# Shaping a minibinder against a peroxiredoxin

The target is a thioredoxin-dependent peroxiredoxin from Bacteroidota, an enzyme that reduces peroxides. The site spans strands, loops and helices, mixing exposed hydrophobic side chains with charged ones.

Target sequence, possibly a single domain: MATLQAGDHVPDFTLRDQYNNPFSMKDHRGDKIVLYFYPKDESAVCTKEACAFRDSFQEFMDKGILVIGINAGSSASHKAFAEKNRLPFTLLSDPGNKVLKAFGIQPWLFLTGRETFLIDEQGKVEYTYRAFLKGDAHPQKVLAFLQGQ

Starting binder, 71 residues in three helices: QNLDDARAIAKKMSKKERRETLKIFMKQLRIGLRELRERAKKRGGKYTRAEKVRKEDIREDMRDAIDVFGQ

Structure prediction before any mutation:
């Protein structure tokens, strides 16, 4: 299955956030979402990526955009990661990488997939960015796309 | 943008490991370009704005992979 691209609709799913509360994609029609897949909590690259999203968080909030990170780690791991790095956004637990696979992201890549999706109010992908080597570039690429770049 | 962490990881790799990693990255990036071309074919060869941006993003990532793993 090919990775979702601009123009594709995201699959519905329900996962637990870092506080063990349910998050269902279908409940967020009317919301614009930045959903970013990252390989694991606490790696240097993943920490830089999360901190870049934290540092840009107000810009996303000003545009009415929810920021959501996702990987296979537990809710407890996500909570610890968010607290340590003062992450103000949702981190979802995707056990077995089921949602990652539903997005068509290849789990066999170097360390696992790293990809960011901008999802519109109807659940359609507007933009996606994949760059494993520059974790901290992901928020800037999304913001540039939103500004017409 | 900042490749320093990627370069630090690559510095700890053997020359053989860097070559193999580069091969894997380039294969995936070429697949990405092919997918964009195939979608554009369905529209008479026209890329959307998001696809043009993604195409340039992929080309940038190819250059970065060569920079990090090519030496």
């Amino acid at each position: 299955m090919a990775t979702l691209q601009a123009g594709d609709h995201v699959p519905d799913f329900t996962l637990r956030d870092q506080y063990n509360n349910p998050f269902s994609m279908k409940d967020h029609r009317g919301d614009k979402i930045v959903l970013y897949f990252y390989p694991k909590d606490e790696s240097a690259v993943c920490t830089k990526e999360a901190c870049a999203f934290r540092d840009s968080f107000q810009e996303f909030m000003d545009k009415g955009i929810l920021v959501i990170g996702i990987n296979a780690g537990s809710s407890a791991s996500h909570k610890a990661f968010a607290e340590k790095n003062r992450l103000p956004f949702t981190l979802l637990s995707d056990p077995g990488n089921k949602v990652l696979k539903a997005f068509g992201i290849q789990p066999w890549l170097f360390l696992t997939g790293r990809e960011t999706f901008l999802i519109d109010e109807q659940g359609k992908v507007e933009y996606t960015y994949r760059a494993f080597l520059k974790g901290d570039a992901h928020p800037q690429k999304v913001l540039a796309f939103l500004q017409g770049q | 943008q900042n490749l320093d962490d990627a370069r630090a990881i690559a510095k700890k790799m053997s020359k053989k490991e860097r070559r193999e990693t580069l091969k894997i990255f380039m294969k995936q990036l070429r697949i990405g370009l092919r997918e964009l071309r195939e979608r554009a074919k369905k529209r008479g060869g026209k890329y959307t704005r998001a696809e043009k941006v993604r195409k340039e993003d992929i080309r940038e990532d190819m250059r970065d992979a060569i920079d990090v793993f090519g030496q």

Every structure and outcome here comes from computation, with nothing measured at the bench. Each variant is compared with its parent, the best design so far, and all replacements are in the binder.

## The helical face and its salt bridges

Problem: What happens when we change Arg54 to Val in helix 3?

Solution: Predicted binding holds level. A salt bridge with target Glu115 gives way to packing against target Tyr127, apparently an even trade. The starting design remains the parent.

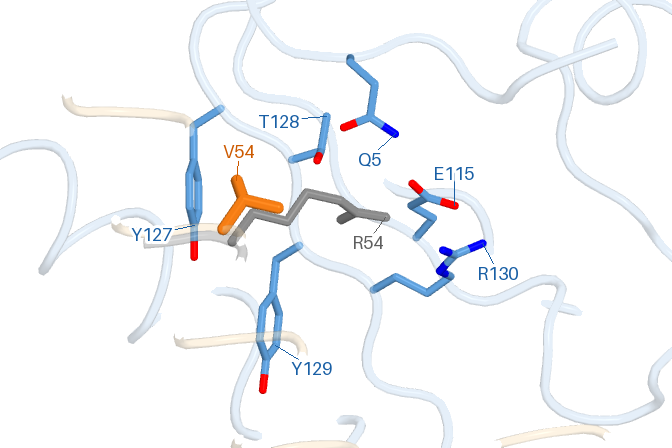
Arg54 to Val near target Glu115 and Tyr127, with the old side chain gray, the new one orange and target residues blue. Here and below, any dashes link polar atoms that lie close in one sampled model; the text goes by what most predictions agree on, which may be fewer bonds.

Problem: What about Asp5 to Tyr, Arg39 to Val, Ala50 to Arg and Glu60 to Trp, across all three helices?

Solution: This is a predicted loss. The parent's Asp5, Arg39 and Glu60 form salt bridges with target Lys48, Asp8 and the Lys134/Lys141 pair, respectively, while Ala50 meets target Phe145. Removing those charges may hurt, but the variant cannot be placed reliably.

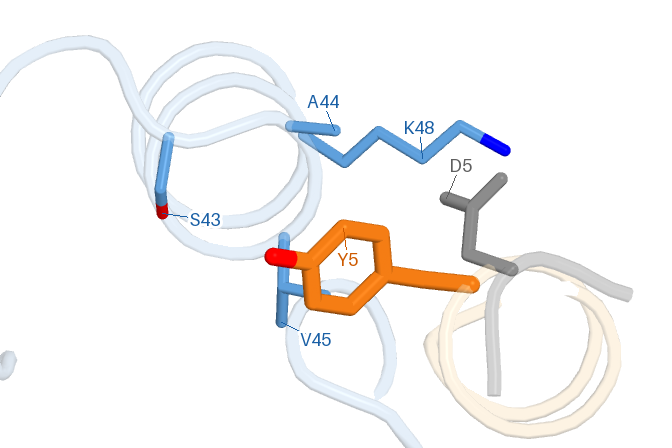
Asp5 to Tyr, overlaid on the parent's pose, near target Val45 and Lys48.

Problem: How do Leu36 to Tyr in helix 2, with Asp64 to Glu and Ala65 to Leu in helix 3, fare?

Solution: The variant scores below the parent. Originally, Asp64 pairs with target Lys134, while Leu36 and Ala65 graze target Gln5 and Leu133. Larger side chains might crowd these spots, though the new pose is too uncertain to tell.

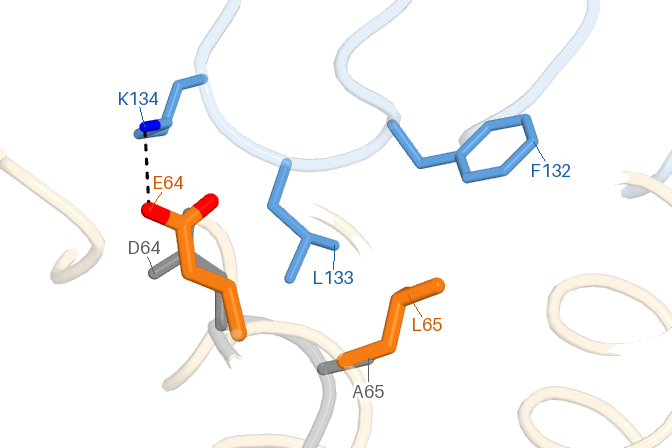
Asp64 to Glu and Ala65 to Leu near target Leu133 and Lys134.

## Helix 2 and the target's aromatic loops

Problem: Suppose we change Phe25 to Leu and Gln28 to Met in helix 2, plus Ile58 to Val in helix 3?

Solution: The prediction hardly moves. Leu25 keeps target Phe132 but loses Leu133, while Met28 keeps target Trp108 and adds Phe132, perhaps compensating. Position 58 has no consistent contact either way.

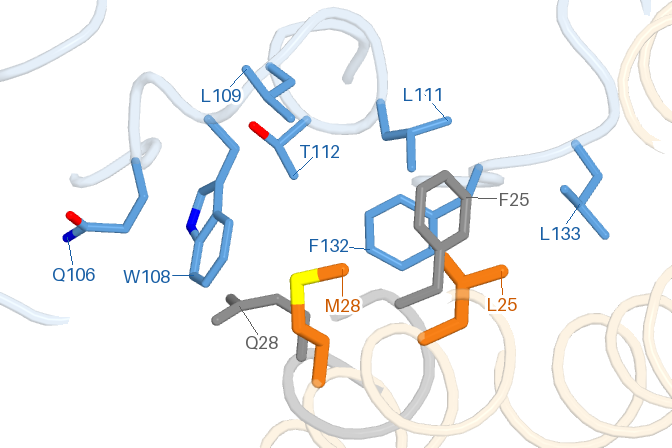
Phe25 to Leu and Gln28 to Met near target Trp108, Phe132 and Leu133.

Problem: What does Leu29 to Asp do in helix 2?

Solution: It gives a large predicted gain. Leucine has no lasting partner, whereas aspartate forms a salt bridge with target Arg130. That arginine also lies near the binder's Arg54, so the acid may ease repulsion between them too. This variant becomes the parent.

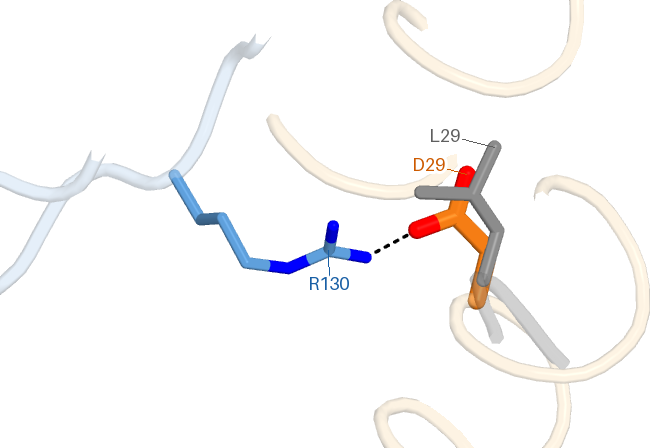
Leu29 to Asp beside target Arg130.

## Helix 3 and the neighbouring hydrophobic contacts

Problem: What follows from Ala50 to Gly in helix 3?

Solution: Predicted binding is much weaker. Alanine's methyl group rests against target Phe145, which glycine only brushes. Lost packing and a more flexible helix are both plausible causes.

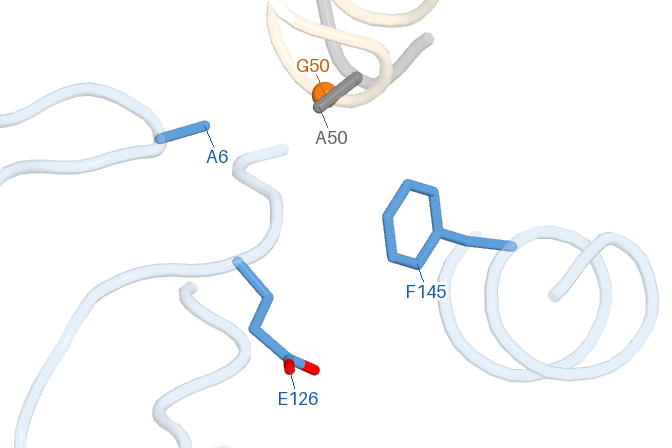
Ala50 to Gly near target Ala6, Glu126 and Phe145.

Problem: How about Leu3 to Glu, Thr21 to Val, Val53 to Thr and Val68 to Trp, spread over the three helices?

Solution: Together they bring a predicted loss. Position 3 gives up target Leu133 and Lys134, and position 21 leaves target Phe110. The unchanged Phe25 also loses target Leu111 and Phe132. Added contacts, including Thr53 with target Phe145 and Trp68 with target Lys134, seem insufficient compensation.

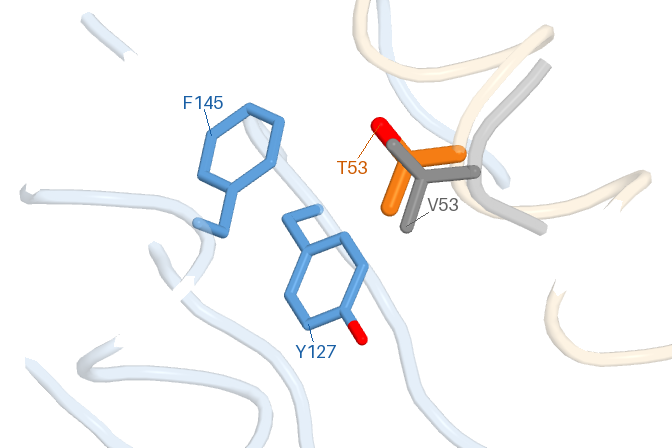
Val53 to Thr near target Tyr127 and Phe145.

Problem: What comes of Phe25 to Tyr in helix 2?

Solution: The variant scores about level with the parent. Either ring lies against target Leu111, Phe132 and Leu133, so the hydroxyl appears to add little.

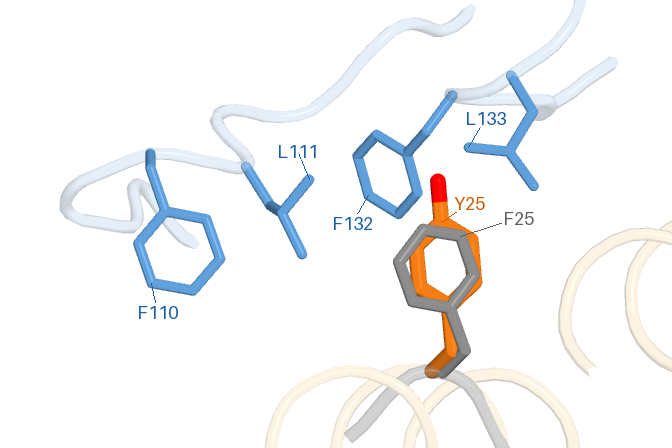
Phe25 to Tyr near target Leu111, Phe132 and Leu133.

Problem: And if Phe25 to Tyr joins Asp5 to Pro, Gln28 to Glu and Arg39 to Ala, in helices 1 and 2?

Solution: A large predicted loss follows. Pro5 trades a salt bridge with target Lys48 for broader packing, Ala39 abandons target Gln5 and Asp8, and Glu28 pairs with target Arg130, already Asp29's partner. Since Tyr25 alone is neutral, lost bridges or crowded acids are likelier causes, though neither is isolated.

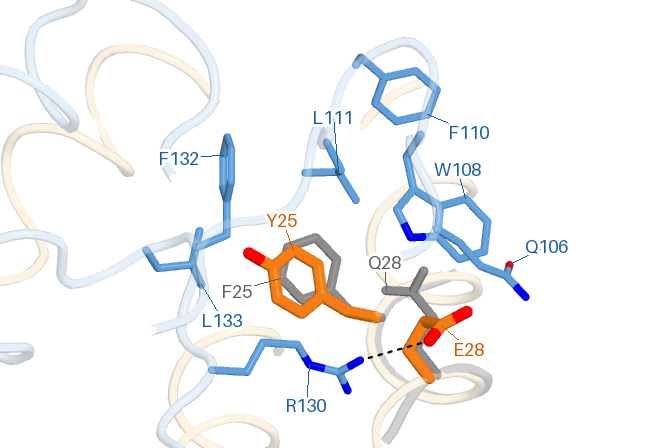
Phe25 to Tyr and Gln28 to Glu near target Trp108, Arg130 and Phe132.

## Polar contacts along helix 3

Problem: What is the effect of Asp57 to Asn, midway along helix 3?

Solution: It scores far below the parent. Asparagine still touches target Tyr129 but loses the hydrogen bond to target Tyr127 and the salt bridge with target Lys141. The shapes are similar, suggesting that charge matters in this parent.

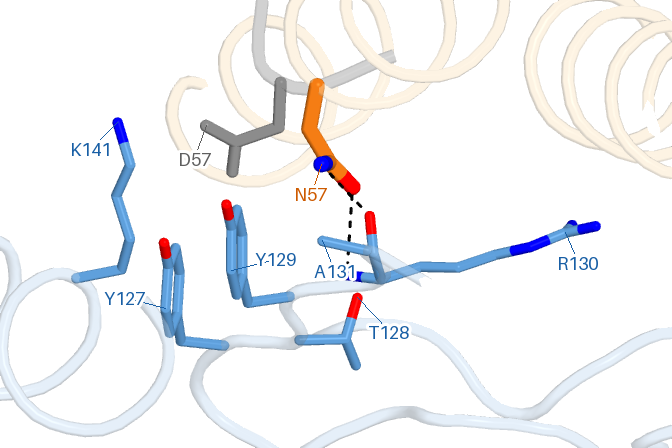
Asp57 to Asn near target Tyr127, Tyr129 and Lys141.

Problem: Where do Leu3 to Gly, Arg39 to Ser, Glu60 to Pro and Asp64 to Glu, involving every helix, take us?

Solution: Predicted binding is far weaker, and no dependable pose emerges. In the parent, Leu3, Glu60 and Asp64 all engage target Lys134, and Arg39 pairs with target Asp8. These contacts are put at risk, and proline may also kink helix 3.

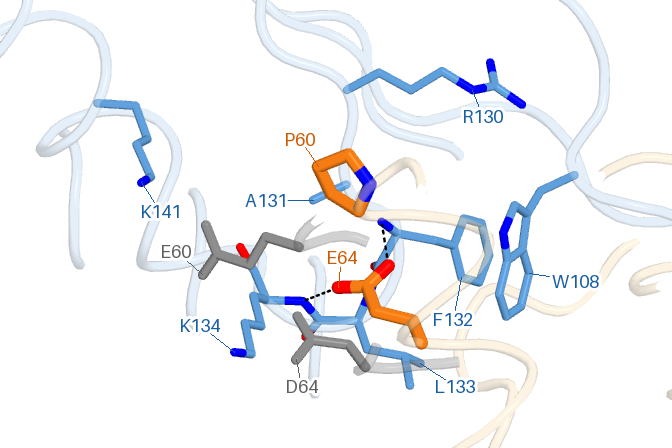
Asp64 to Glu and Glu60 to Pro near target Lys134 and Lys141.

Problem: What of Ala6 to Leu in helix 1, with Arg49 to Val, Asp61 to Glu and Phe69 to His in helix 3?

Solution: The predicted loss is large. The parent's Ala6 and Phe69 both meet target Leu133, Arg49 holds target Phe145, and Asp61 skims target Ala131. Disturbed packing is plausible, but the new arrangement is unresolved.

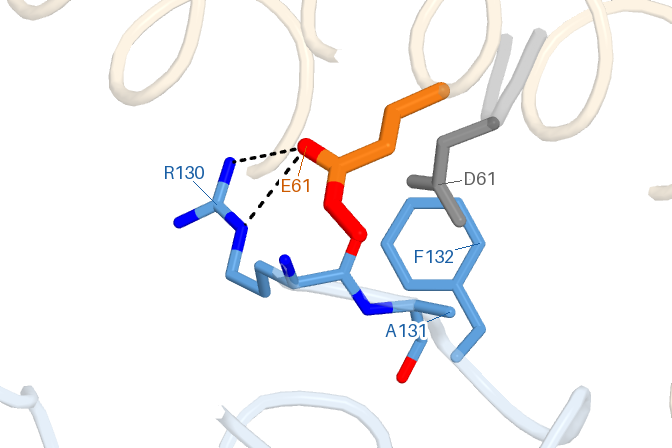
Asp61 to Glu near target Arg130, Ala131 and Phe132.

Problem: How does Arg49 to Ile fare, early in helix 3?

Solution: Predicted binding is weaker. Arginine lies along target Phe145, Gly148 and Gln149 and hydrogen-bonds to the Phe145 backbone. Shorter and nonpolar, isoleucine sustains none of this.

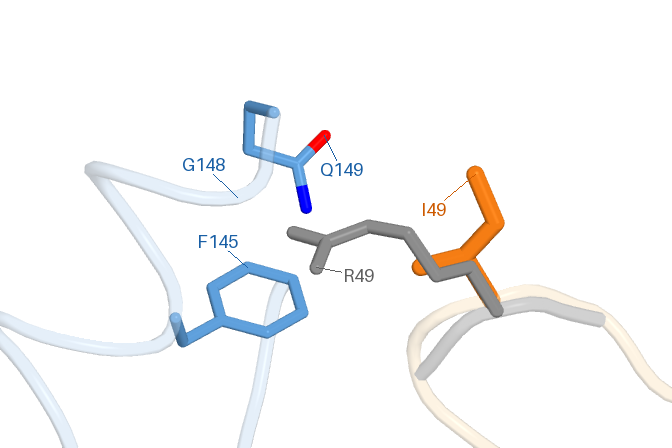
Arg49 to Ile near target Phe145, Gly148 and Gln149.

## Helix 1 and the centre of the interface

Problem: Suppose Ile9 to Glu in helix 1 accompanies Phe25 to Tyr and Asp57 to Asn?

Solution: The variant scores below the parent. Like isoleucine, Glu9 finds no regular partner, while Tyr25 hydrogen-bonds to target Phe132's backbone. Asn57 keeps the bond to target Tyr127 here but lacks the bridge to target Lys141, a likely cost.

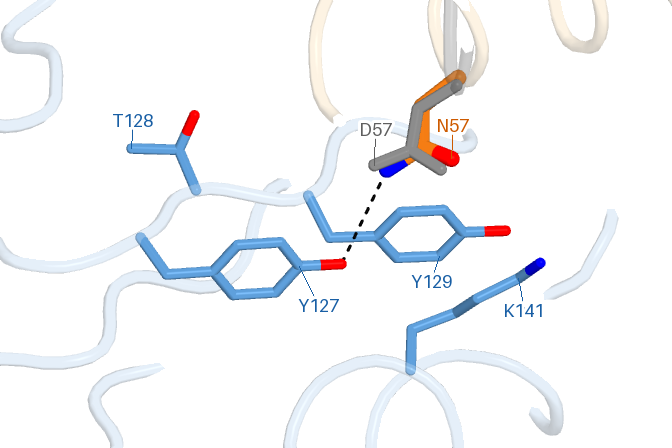
Asp57 to Asn beside target Tyr127, Thr128, Tyr129 and Lys141.

Problem: What if Ile9 to Glu and Phe25 to Tyr come with Gln28 to Met?

Solution: Predicted binding is essentially unchanged. Glu9 remains unengaged, Tyr25 keeps phenylalanine's partners, and Met28 rests on target Trp108 as glutamine does. The parent stays.

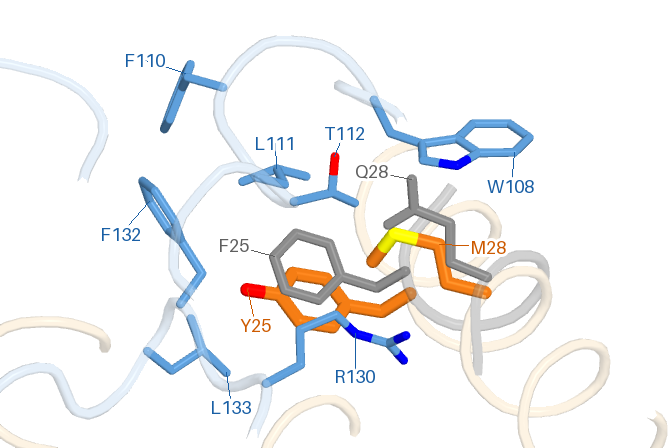
Phe25 to Tyr and Gln28 to Met near target Trp108, Leu111 and Phe132.

Problem: What do Asn2 to Ser and Asp5 to Pro, near the amino terminus, do alongside Lys23 to Arg and Ala65 to Asn?

Solution: They yield a predicted gain. Where asparagine only grazes, Ser2 packs against target Lys134 and hydrogen-bonds to target Asp136. Pro5 gives up a salt bridge but nestles against target Ala44, Val45 and Lys48. Positions 23 and 65 make little or no contact, so the terminal pair seems the likelier source. All four enter the new parent.

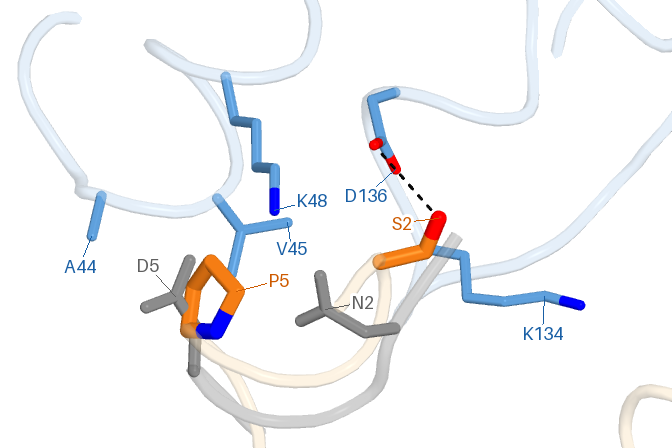
Asp5 to Pro and Asn2 to Ser near target Val45, Lys48, Lys134 and Asp136.

Problem: How does this parent respond to Ile9 to Glu, Gln28 to Met and Asp57 to Asn?

Solution: Predicted binding is stronger, and all three carry forward. Whereas Ile9 just brushes target Val45, Glu9 hydrogen-bonds to target Ser43 and the backbone of Ala44 and Val45, at the start of a helix, a natural place for an acid. Met28 adds packing with target Trp108 and Phe132. Asn57 exchanges target Tyr127 and Lys141 for a bond to Arg130's backbone.

None of these replacements helps in the earlier variants. Perhaps the altered amino terminus now positions Glu9, but credit belongs to the combination.

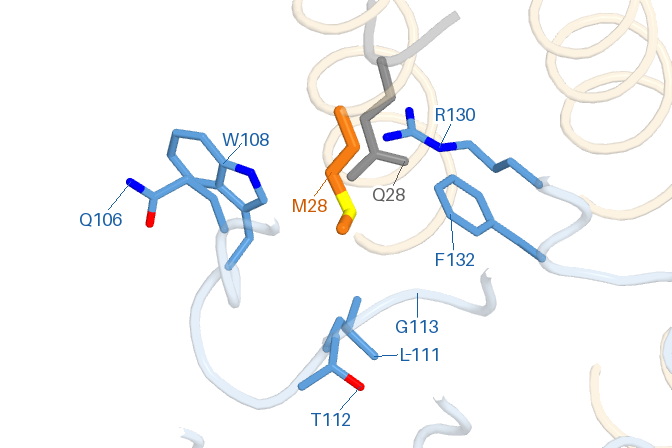
Gln28 to Met near target Trp108, Arg130 and Phe132.

## Around target Trp108 and the nearby strand

Problem: What happens with Ile24 to Met in helix 2?

Solution: We see a predicted loss. Both side chains contact target Trp108 and Leu111, so their partners do not explain it. The binder's Asp29 does lose packing with target Phe132, hinting at a shift.

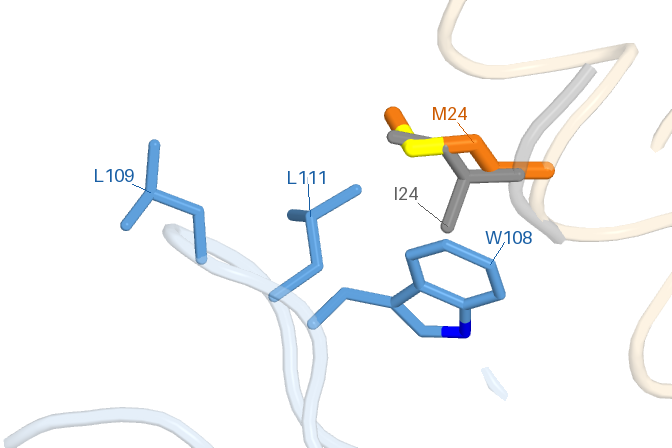
Ile24 to Met near target Trp108, Leu109 and Leu111.

Problem: What results from Glu9 to Ser, Ile31 to Leu and Asn57 to Asp, one in each helix?

Solution: This variant scores below its parent. Ser9 loses glutamate's hydrogen bonds, and position 31 leaves target Trp108. Asp57 regains target Tyr127 and Lys141, apparently without making up the difference.

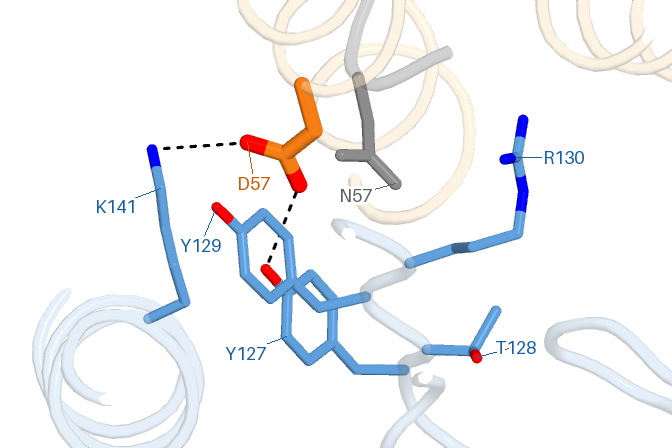
Asn57 to Asp near target Tyr127, Arg130 and Lys141.

## The whole interface

The best design carries Ser2, Pro5, Glu9, Arg23, Met28, Asp29, Asn57 and Asn65, and its predicted binding is far stronger than the starting binder's, with a confidently modelled interface.

Its sequence: QSLDPARAEAKKMSKKERRETLRIFMKMDRIGLRELRERAKKRGGKYTRAEKVRKENIREDMRDNIDVFGQ

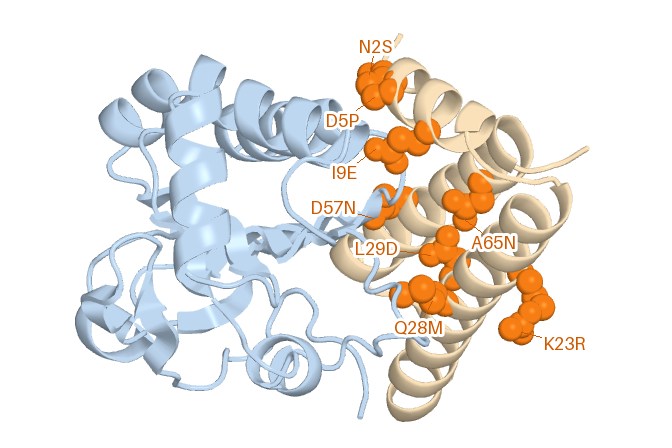
The final complex, with the target pale blue, the binder pale orange and replaced side chains as orange spheres.

What does this target want? Most clearly, the predictions favor an acid at binder position 29, facing target Arg130. Around it they favor hydrophobic packing: Ile24, Met28 and Ile31 against target Trp108, and phenylalanine or tyrosine at 25 against target Phe132. The binder's Leu3, Ala6, Val68 and Phe69 cover target Leu133.

Near the amino terminus, Ser2, Pro5 and Glu9 are favored in combination. Position 57 depends on context, with aspartate preferred in an earlier parent and asparagine accommodated in the best design. Arg39 keeps its salt bridge with target Asp8, as Glu60 and Asp64 do with target Lys134.

The predictions argue against glycine at 50, isoleucine at 49 and methionine at 24, each tested alone, and against combinations that remove several salt-bridging side chains at once.